Designing a small binder for elongation factor 1-beta

How do you hold on to a protein surface where oily and charged side chains sit side by side? Covering a hydrophobic group is usually favorable, but covering a charged one costs it the company of water, and a binder has to manage both at once. Our target is archaeal elongation factor 1-beta, possibly just one domain of it, and the site is a set of strands with their neighboring loops.

The target sequence is: MGKALVVFKVFSDPKNLDKVEEGLKNITIEDIKFQDIKREPIGFGIEVIRVGYIVPDKTDGLMPALEKAVEEVEGVNNVEMDGVNLIS

We start from this helical minibinder of 89 residues: MSARERRRARLLRRFIREVERSGRGIYSRREILRHMRLFRRELAELFGVPERLVEEAAEEVAEFGNRNGLSPETVFTLMELILNNIASQ

A model of the two together, with the target as the first chain:
Amino acid sequence: MGKALVVFKVFSDPKNLDKVEEGLKNITIEDIKFQDIKREPIGFGIEVIRVGYIVPDKTDGLMPALEKAVEEVEGVNNVEMDGVNLIS
Amino acid sequence: MSARERRRARLLRRFIREVERSGRGIYSRREILRHMRLFRRELAELFGVPERLVEEAAEEVAEFGNRNGLSPETVFTLMELILNNIASQ
Repeated sequence: MGKALVVFKVFSDPKNLDKVEEGLKNITIEDIKFQDIKREPIGFGIEVIRVGYIVPDKTDGLMPALEKAVEEVEGVNNVEMDGVNLIS
Repeated sequence: MSARERRRARLLRRFIREVERSGRGIYSRREILRHMRLFRRELAELFGVPERLVEEAAEEVAEFGNRNGLSPETVFTLMELILNNIASQ
């Protein structure tokens, strides 16, 4: 059964980065697995979080549920879906 | 909601309206800069930072936003995060 790596860019205030990372790692949605998280510095003391999850590619509603969960993590100001890469 | 939060919300709505009037759907570096410059004084006033620093932030936001295909709302959010951090230094 096919899987996808789904990556989000997450924007938050620098003081919240640790809290946001913890919240992102603790998202619990059935069949979705946390994969990895990285910080990307962009200047002015701001870092953007890139977070990846493994999501089954045939289950309707999982992508919207995941995106909503990411947006609702305490300290998140905004979220952009960076990409989806099919994996086997 | 505070008076500052209302001013921010109004500025965001005006910002999005200007982007929508531009058409396209791709938010180019040039368009991001144009919009940030259009609101430069208001951003400086809202965040309590010099206009010169708003201009410097706008250039970085334009480069990052275009390179990463950010939506206008995310471009505005990124600008806010930068300006808030500058103001707190």

Every structure and every effect on binding here comes from a prediction model, so take them as plausible estimates that nobody has measured.

On the target, F11, I42, I46 and V48 form a hydrophobic patch, with F44 on a loop beside it. Around them lie the polar K9, D13, E40, N77, N78 and E80. The binder faces this surface with helix 3, helix 4 and the loop between them. Mutations are always in the binder, and each trial is made on and compared with the best design so far, which we call the template.

Trial 1. We begin with A57S, and predicted affinity is lower. This helix 3 position only grazes the target's F44, whether it holds alanine or serine, so the contacts do not explain the loss. Serine is less favorable in a helix, which may contribute. The starting design remains the template.

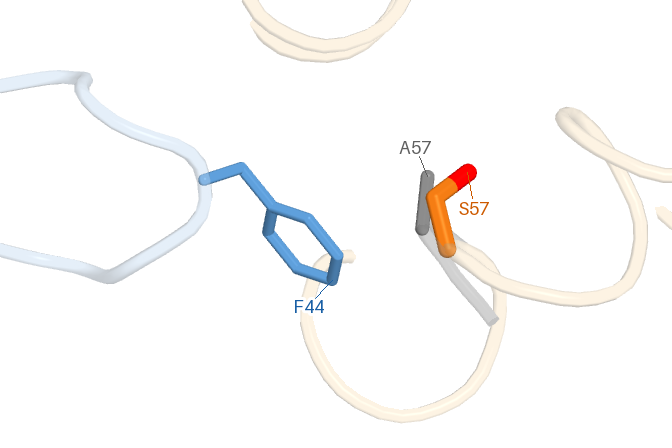
A57S beside the target's F44, with the old side chain in gray, the new one in orange and target residues in blue. Throughout, dashed lines are the polar contacts of just the one model drawn; some don't hold up in repeat predictions, and the text doesn't count them.

Trial 2. L81F gives a much poorer predicted binder. In helix 4, leucine rests on the target's F11, S12 and D13. Phenylalanine keeps those partners and also reaches the target's I46 and N77, but the binder's L78 loses its hold on F11. The ring probably crowds a space that leucine already fills, so touching more residues need not mean fitting better. We keep leucine.

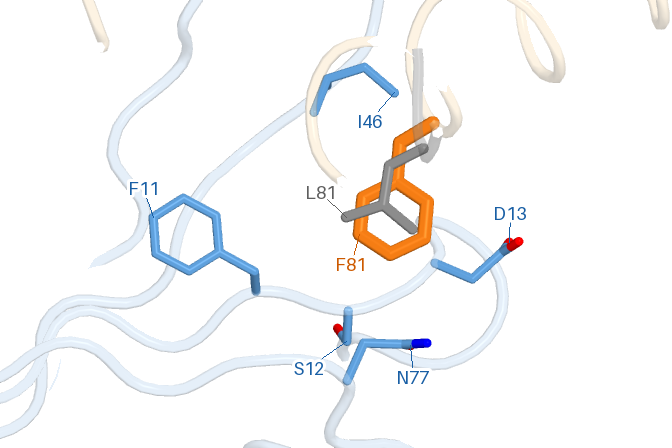
L81F with the target's F11, S12, D13, I46 and N77.

Trial 3. With E60I, predicted affinity is essentially unchanged. The glutamate in helix 3 lies against the target's F44, and isoleucine covers I42 as well. Elsewhere, the binder's R67 gains a salt bridge to the target's E40, and the binder's N68 a hydrogen bond to the target's R50. All this looks favorable on paper, yet brings no clear benefit, and the template stays.

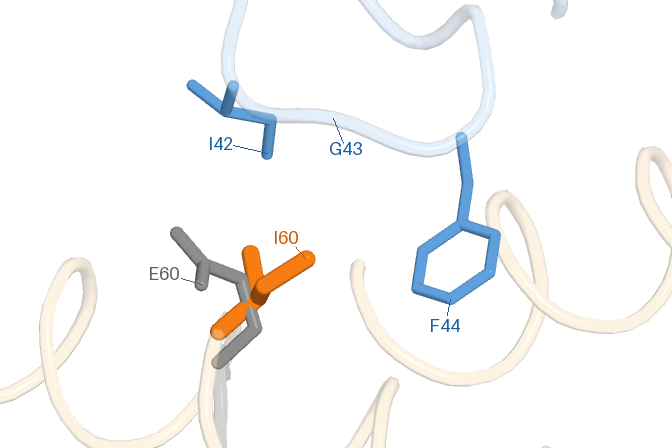
E60I with the target's I42, G43 and F44.

Trial 4. F64Y is predicted to bind more tightly. The phenylalanine in helix 3 sits on the target's F11, I42 and V48. Tyrosine preserves that packing, extends it to E40, and hydrogen bonds to that glutamate. The binder's N84 also gains a hydrogen bond to the target's D13. Tyrosine seems to suit this boundary, with its ring on the oily patch and its hydroxyl at the charged edge. This design becomes the template.

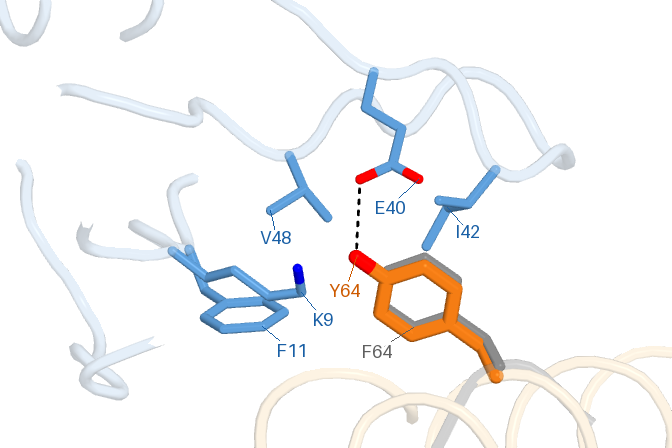
F64Y with the target's K9, F11, E40, I42 and V48.

Trial 5. E56R makes no real difference to predicted binding. The glutamate in helix 3 hardly reaches the target's F44, while arginine lies against it. Meanwhile, the hydrogen bond from the binder's N84 to the target's D13 disappears. Either these changes cancel or neither matters much, and the template is unchanged.

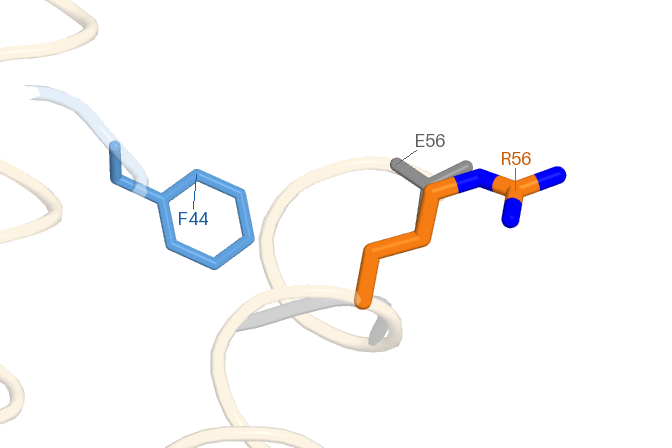
E56R beside the target's F44.

Trial 6. Y64M+S71H+I82W is predicted to diminish binding sharply. The model finds no reliable placement for this binder, so we cannot describe its new contacts. We do know what is replaced: the tyrosine on the hydrophobic patch, the loop serine that hydrogen bonds to the target's E80, and the helix 4 isoleucine against the target's F44 and I46. Any of them could be responsible, and we keep none of the mutations.

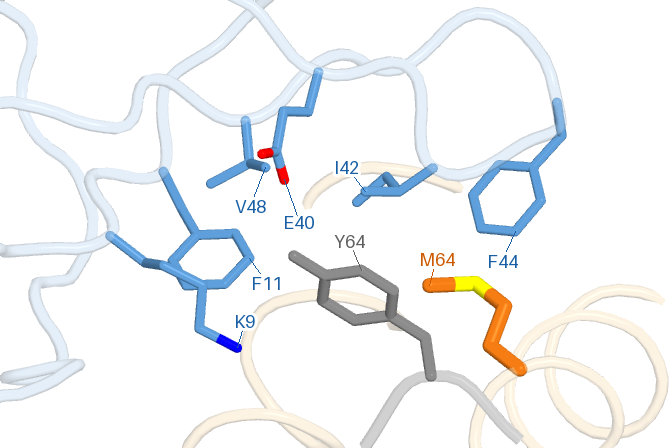
Y64M with the target's K9, F11, E40, I42, F44 and V48.

Trial 7. For E56I+A57I+S71Y, predicted affinity is lower. The binder's I57 now packs against the target's F44, while I56 makes no lasting contact. Tyrosine at 71 keeps the backbone hydrogen bond to the target's E80 but trades serine's side-chain bond for packing. The binder's Y64 also loses its hydrogen bond to E40 and its contact with V48. That disturbance may outweigh the new packing, though we cannot trace it to one mutation. The template stays.

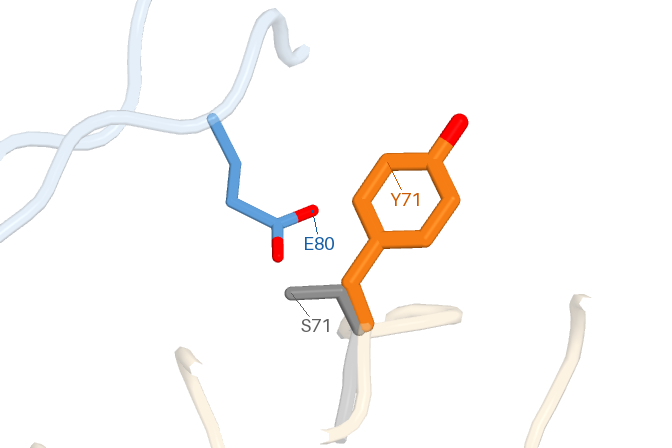
S71Y beside the target's E80.

Trial 8. R24P+E56R+E73D is predicted to boost binding. Position 24 is in a loop with no stable target contact. Position 56 only brushes the target's F44 before and after, and position 73, in helix 4, does the same with the target's N78. The contacts offer no explanation. Proline might stiffen its loop, but that is a guess, and E56R alone was neutral in trial 5. All three mutations enter the template.

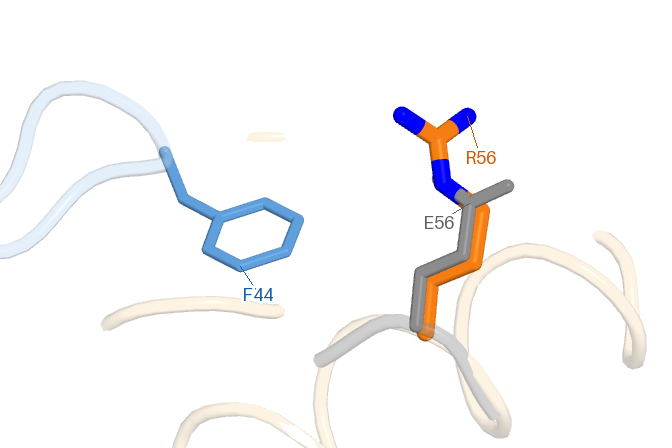
E56R near the target's F44.

Trial 9. L12R+E60V+S71R makes a better predicted binder. Position 12, in helix 1, stays clear of the target. Valine at 60 packs on the target's F44, as glutamate did, and the binder's A57 now joins it. Arginine at 71 keeps the backbone hydrogen bond to the target's E80, packs and forms a salt bridge with that residue, and hydrogen bonds to the backbone of V79. Both interface changes make chemical sense, but neither is tested alone here. We carry all three mutations forward.

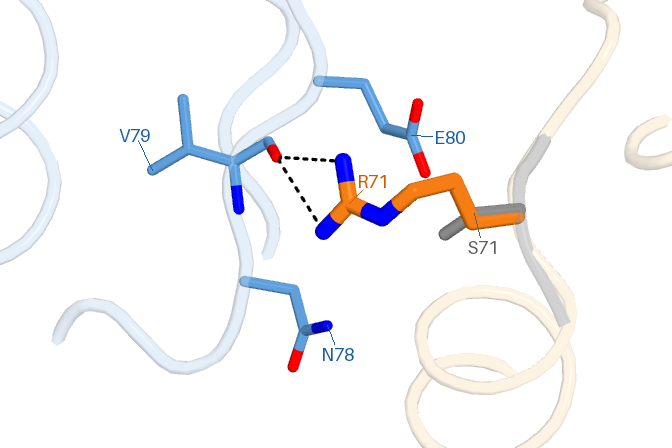
S71R with the target's N78, V79 and E80.

Trial 10. After M36L+G69S+R71S, predicted affinity is about level. Position 36, in helix 2, is away from the interface, and loop position 69 only skims the target's E80 in either form. Restoring serine at 71 gives up the salt bridge and the bond to the target's V79, leaving backbone and side-chain hydrogen bonds to E80. The arginine may therefore be dispensable, unless the other mutations compensate. We stay with the template.

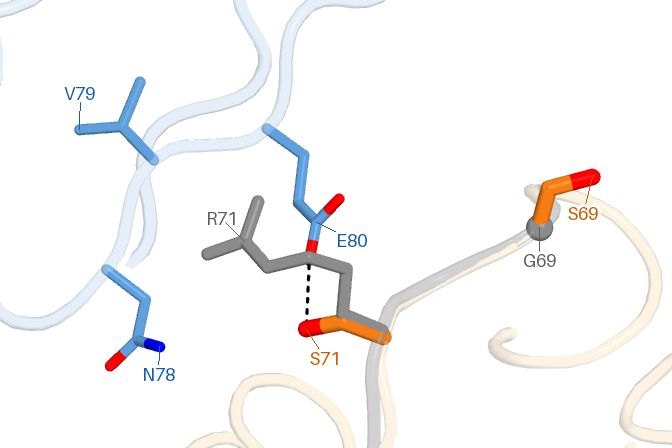
R71S and G69S with the target's N78, V79 and E80.

Trial 11. I82Y is predicted to bind far more weakly. Like isoleucine, tyrosine touches the target's F44 and I46, but the neighbors suffer. The binder's A57 and I86 both lose F44, and its Y64 no longer packs against E40. A large ring here probably pries apart the group of side chains around F44, which would also fit the tryptophan in trial 6. Isoleucine stays.

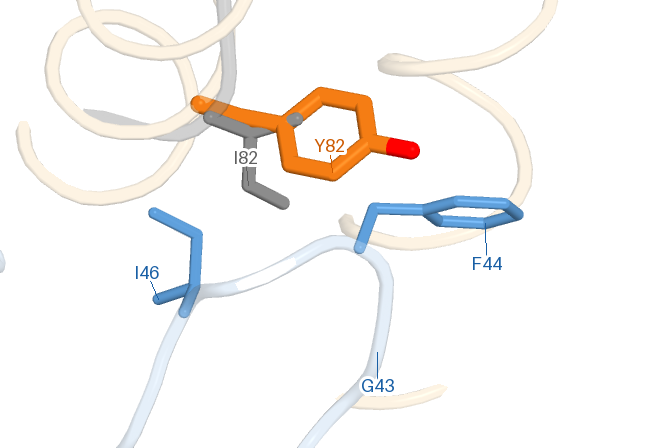
I82Y with the target's G43, F44 and I46.

Trial 12. R71Q leaves predicted binding much as it is. Glutamine keeps the backbone hydrogen bond and packing with the target's E80, without the salt bridge or the bond to V79. This single mutation supports what trial 10 suggested: the positive charge adds little, perhaps because water competes for the ion pair. The template retains arginine.

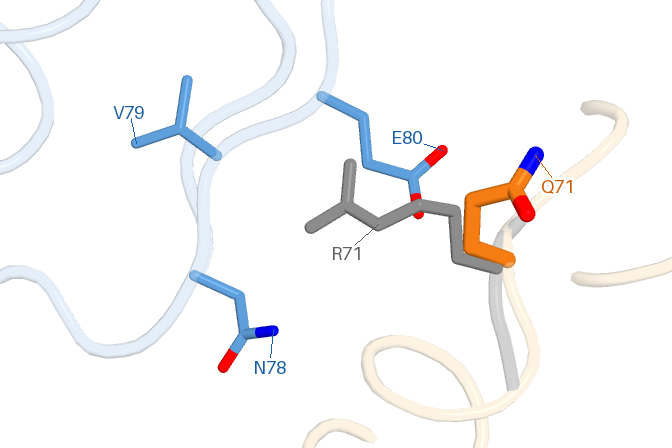
R71Q with the target's N78, V79 and E80.

Trial 13. With R71A+N85Y+I86F, predicted affinity is much lower. Alanine at 71 keeps only the backbone bond to the target's E80. In helix 4, N85 hydrogen bonds to the backbone of the target's F44 and packs on I46, whereas tyrosine just lies on F44 and G45. Phenylalanine at 86 still touches F44, but the binder's A57 loses F44 and its I82 loses I46. Since position 71 tolerates some change, the new rings are the likelier cause, though neither is isolated. The template stands.

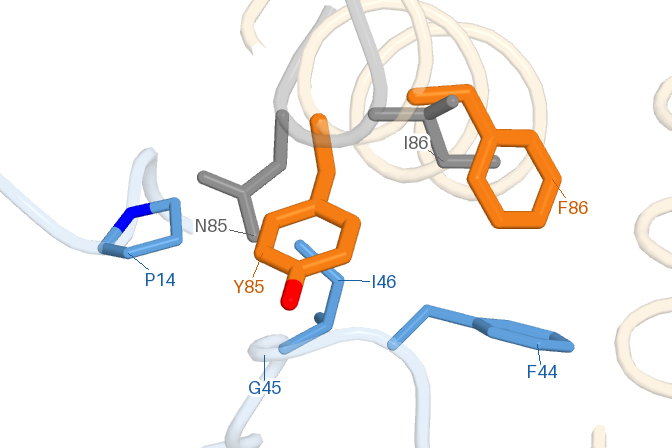
N85Y and I86F with the target's P14, F44, G45 and I46.

Trial 14. L78F+N84E+N85L, all in helix 4, is predicted to diminish binding greatly. Leucine at 78 sits on the target's F11 and I42, while phenylalanine leaves F11 and touches I42 and I46. Glutamate at 84 loses the slight contact with the target's D13, a like charge. Leucine at 85 packs on G45 and I46 but cannot hydrogen bond to the F44 backbone. The binder's Y64 also lets go of E40, and its A57 of F44. Both packing and polar pairing seem to suffer, and we keep none of these.

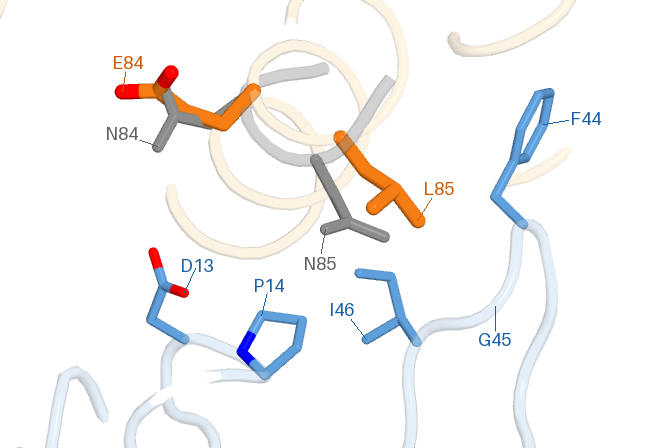
N85L and N84E with the target's D13, P14, F44, G45 and I46.

Trial 15. R56T+V60Y+T77H is a far poorer predicted binder. Position 56 remains marginal. Tyrosine at 60 adds packing and a backbone hydrogen bond with the target's I42. Histidine at 77, in helix 4, moves the hydrogen bond from the target's N78 to its N77 and packs on both. Yet the binder's Y64 again loses E40, and its A57 loses F44. The larger side chains may win local contacts by shifting helix 3 out of place. The template is unchanged.

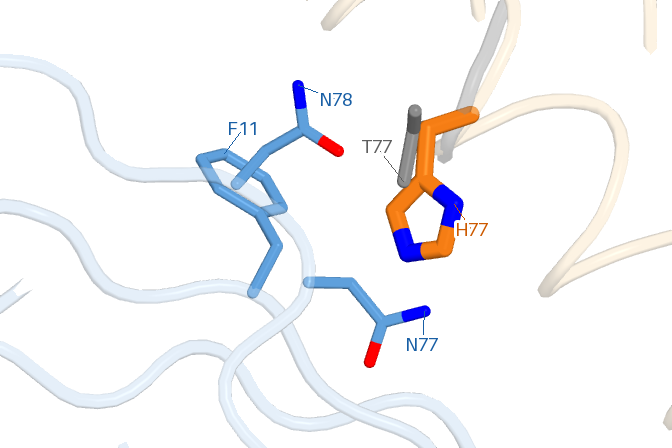
T77H with the target's F11, N77 and N78.

Trial 16. L70M is predicted to bind more weakly. Both side chains pack from the loop onto the target's F11 and E80. Nearby, the binder's N68 exchanges its side-chain hydrogen bond to the target's K9 for a backbone one and gains a bond to R50, while the binder's V60 reaches I42. These contacts do not clearly explain the loss, though flexible methionine may cost more to hold still. Leucine stays.

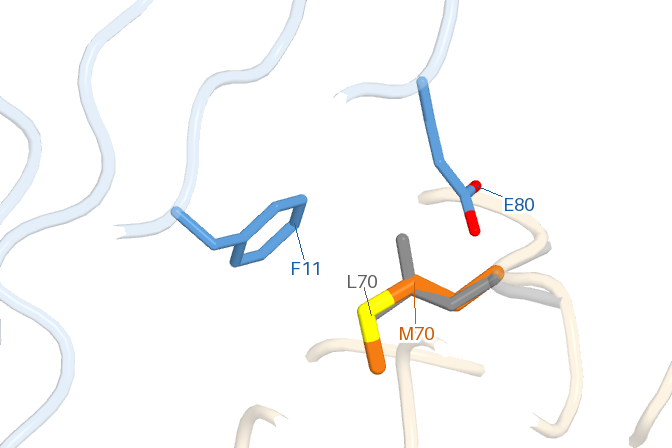
L70M with the target's F11 and E80.

Trial 17. V60P+D73Y+N85R leaves predicted affinity far lower. Proline still touches the target's F44 but is likely to distort helix 3. Tyrosine at 73 removes a negative charge near the target's E80, but also aspartate's hydrogen bond to the target's N78, and the binder's T77 loses N78 too. Arginine at 85 gives up the bond to the F44 backbone and scarcely reaches I46. Each mutation is a plausible liability, and none is kept.

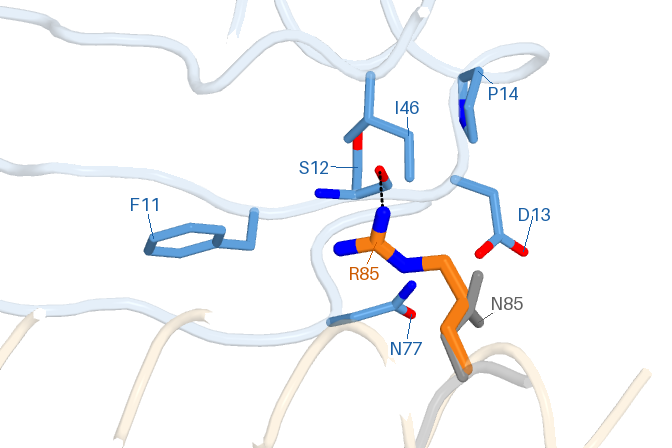
N85R with the target's F11, S12, D13, P14, I46 and N77, with the old binder laid onto the new pose.

The best design is therefore the template from trial 9, carrying L12R+R24P+E56R+E60V+F64Y+S71R+E73D. It is predicted to bind much more tightly than the starting design, and its interface is modelled with confidence.

Its sequence is: MSARERRRARLRRRFIREVERSGPGIYSRREILRHMRLFRRELAELFGVPERLVERAAEVVAEYGNRNGLRPDTVFTLMELILNNIASQ

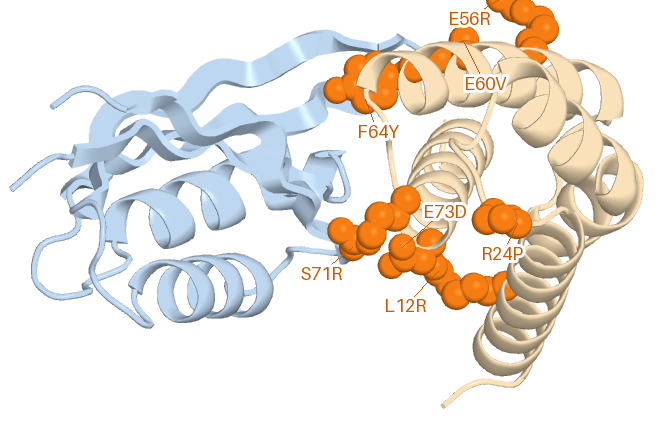
The whole final complex, with the target in pale blue, the binder in pale orange and side chains that differ from the start as orange spheres.

So what does this target want? The predictions favor a snug layer of medium-sized aliphatic side chains, with the binder's L70, L78 and L81 on the target's F11, and its V60, I82 and I86 around F44, next to a small alanine at 57. At 64 they favor tyrosine, which spans the hydrophobic patch and the target's E40. It is the only mutation predicted to help on its own.

At the edges, the favored design uses compact hydrogen-bonding residues: the binder's N68 for the target's K9, T74 for N78 and E80, T77 for N78, and N85 for the F44 backbone. Every design that replaces N85 is a much poorer predicted binder, though other mutations always accompany it. Position 71 bonds to the target's E80 through its backbone and appears to accept arginine, glutamine or serine.

The predictions argue against aromatic rings at 81 and 82, and less directly at 78, 85 and 86, as well as serine at 57 and methionine at 70. Above all, they favor preserving the existing fit over adding contacts that displace a neighbor.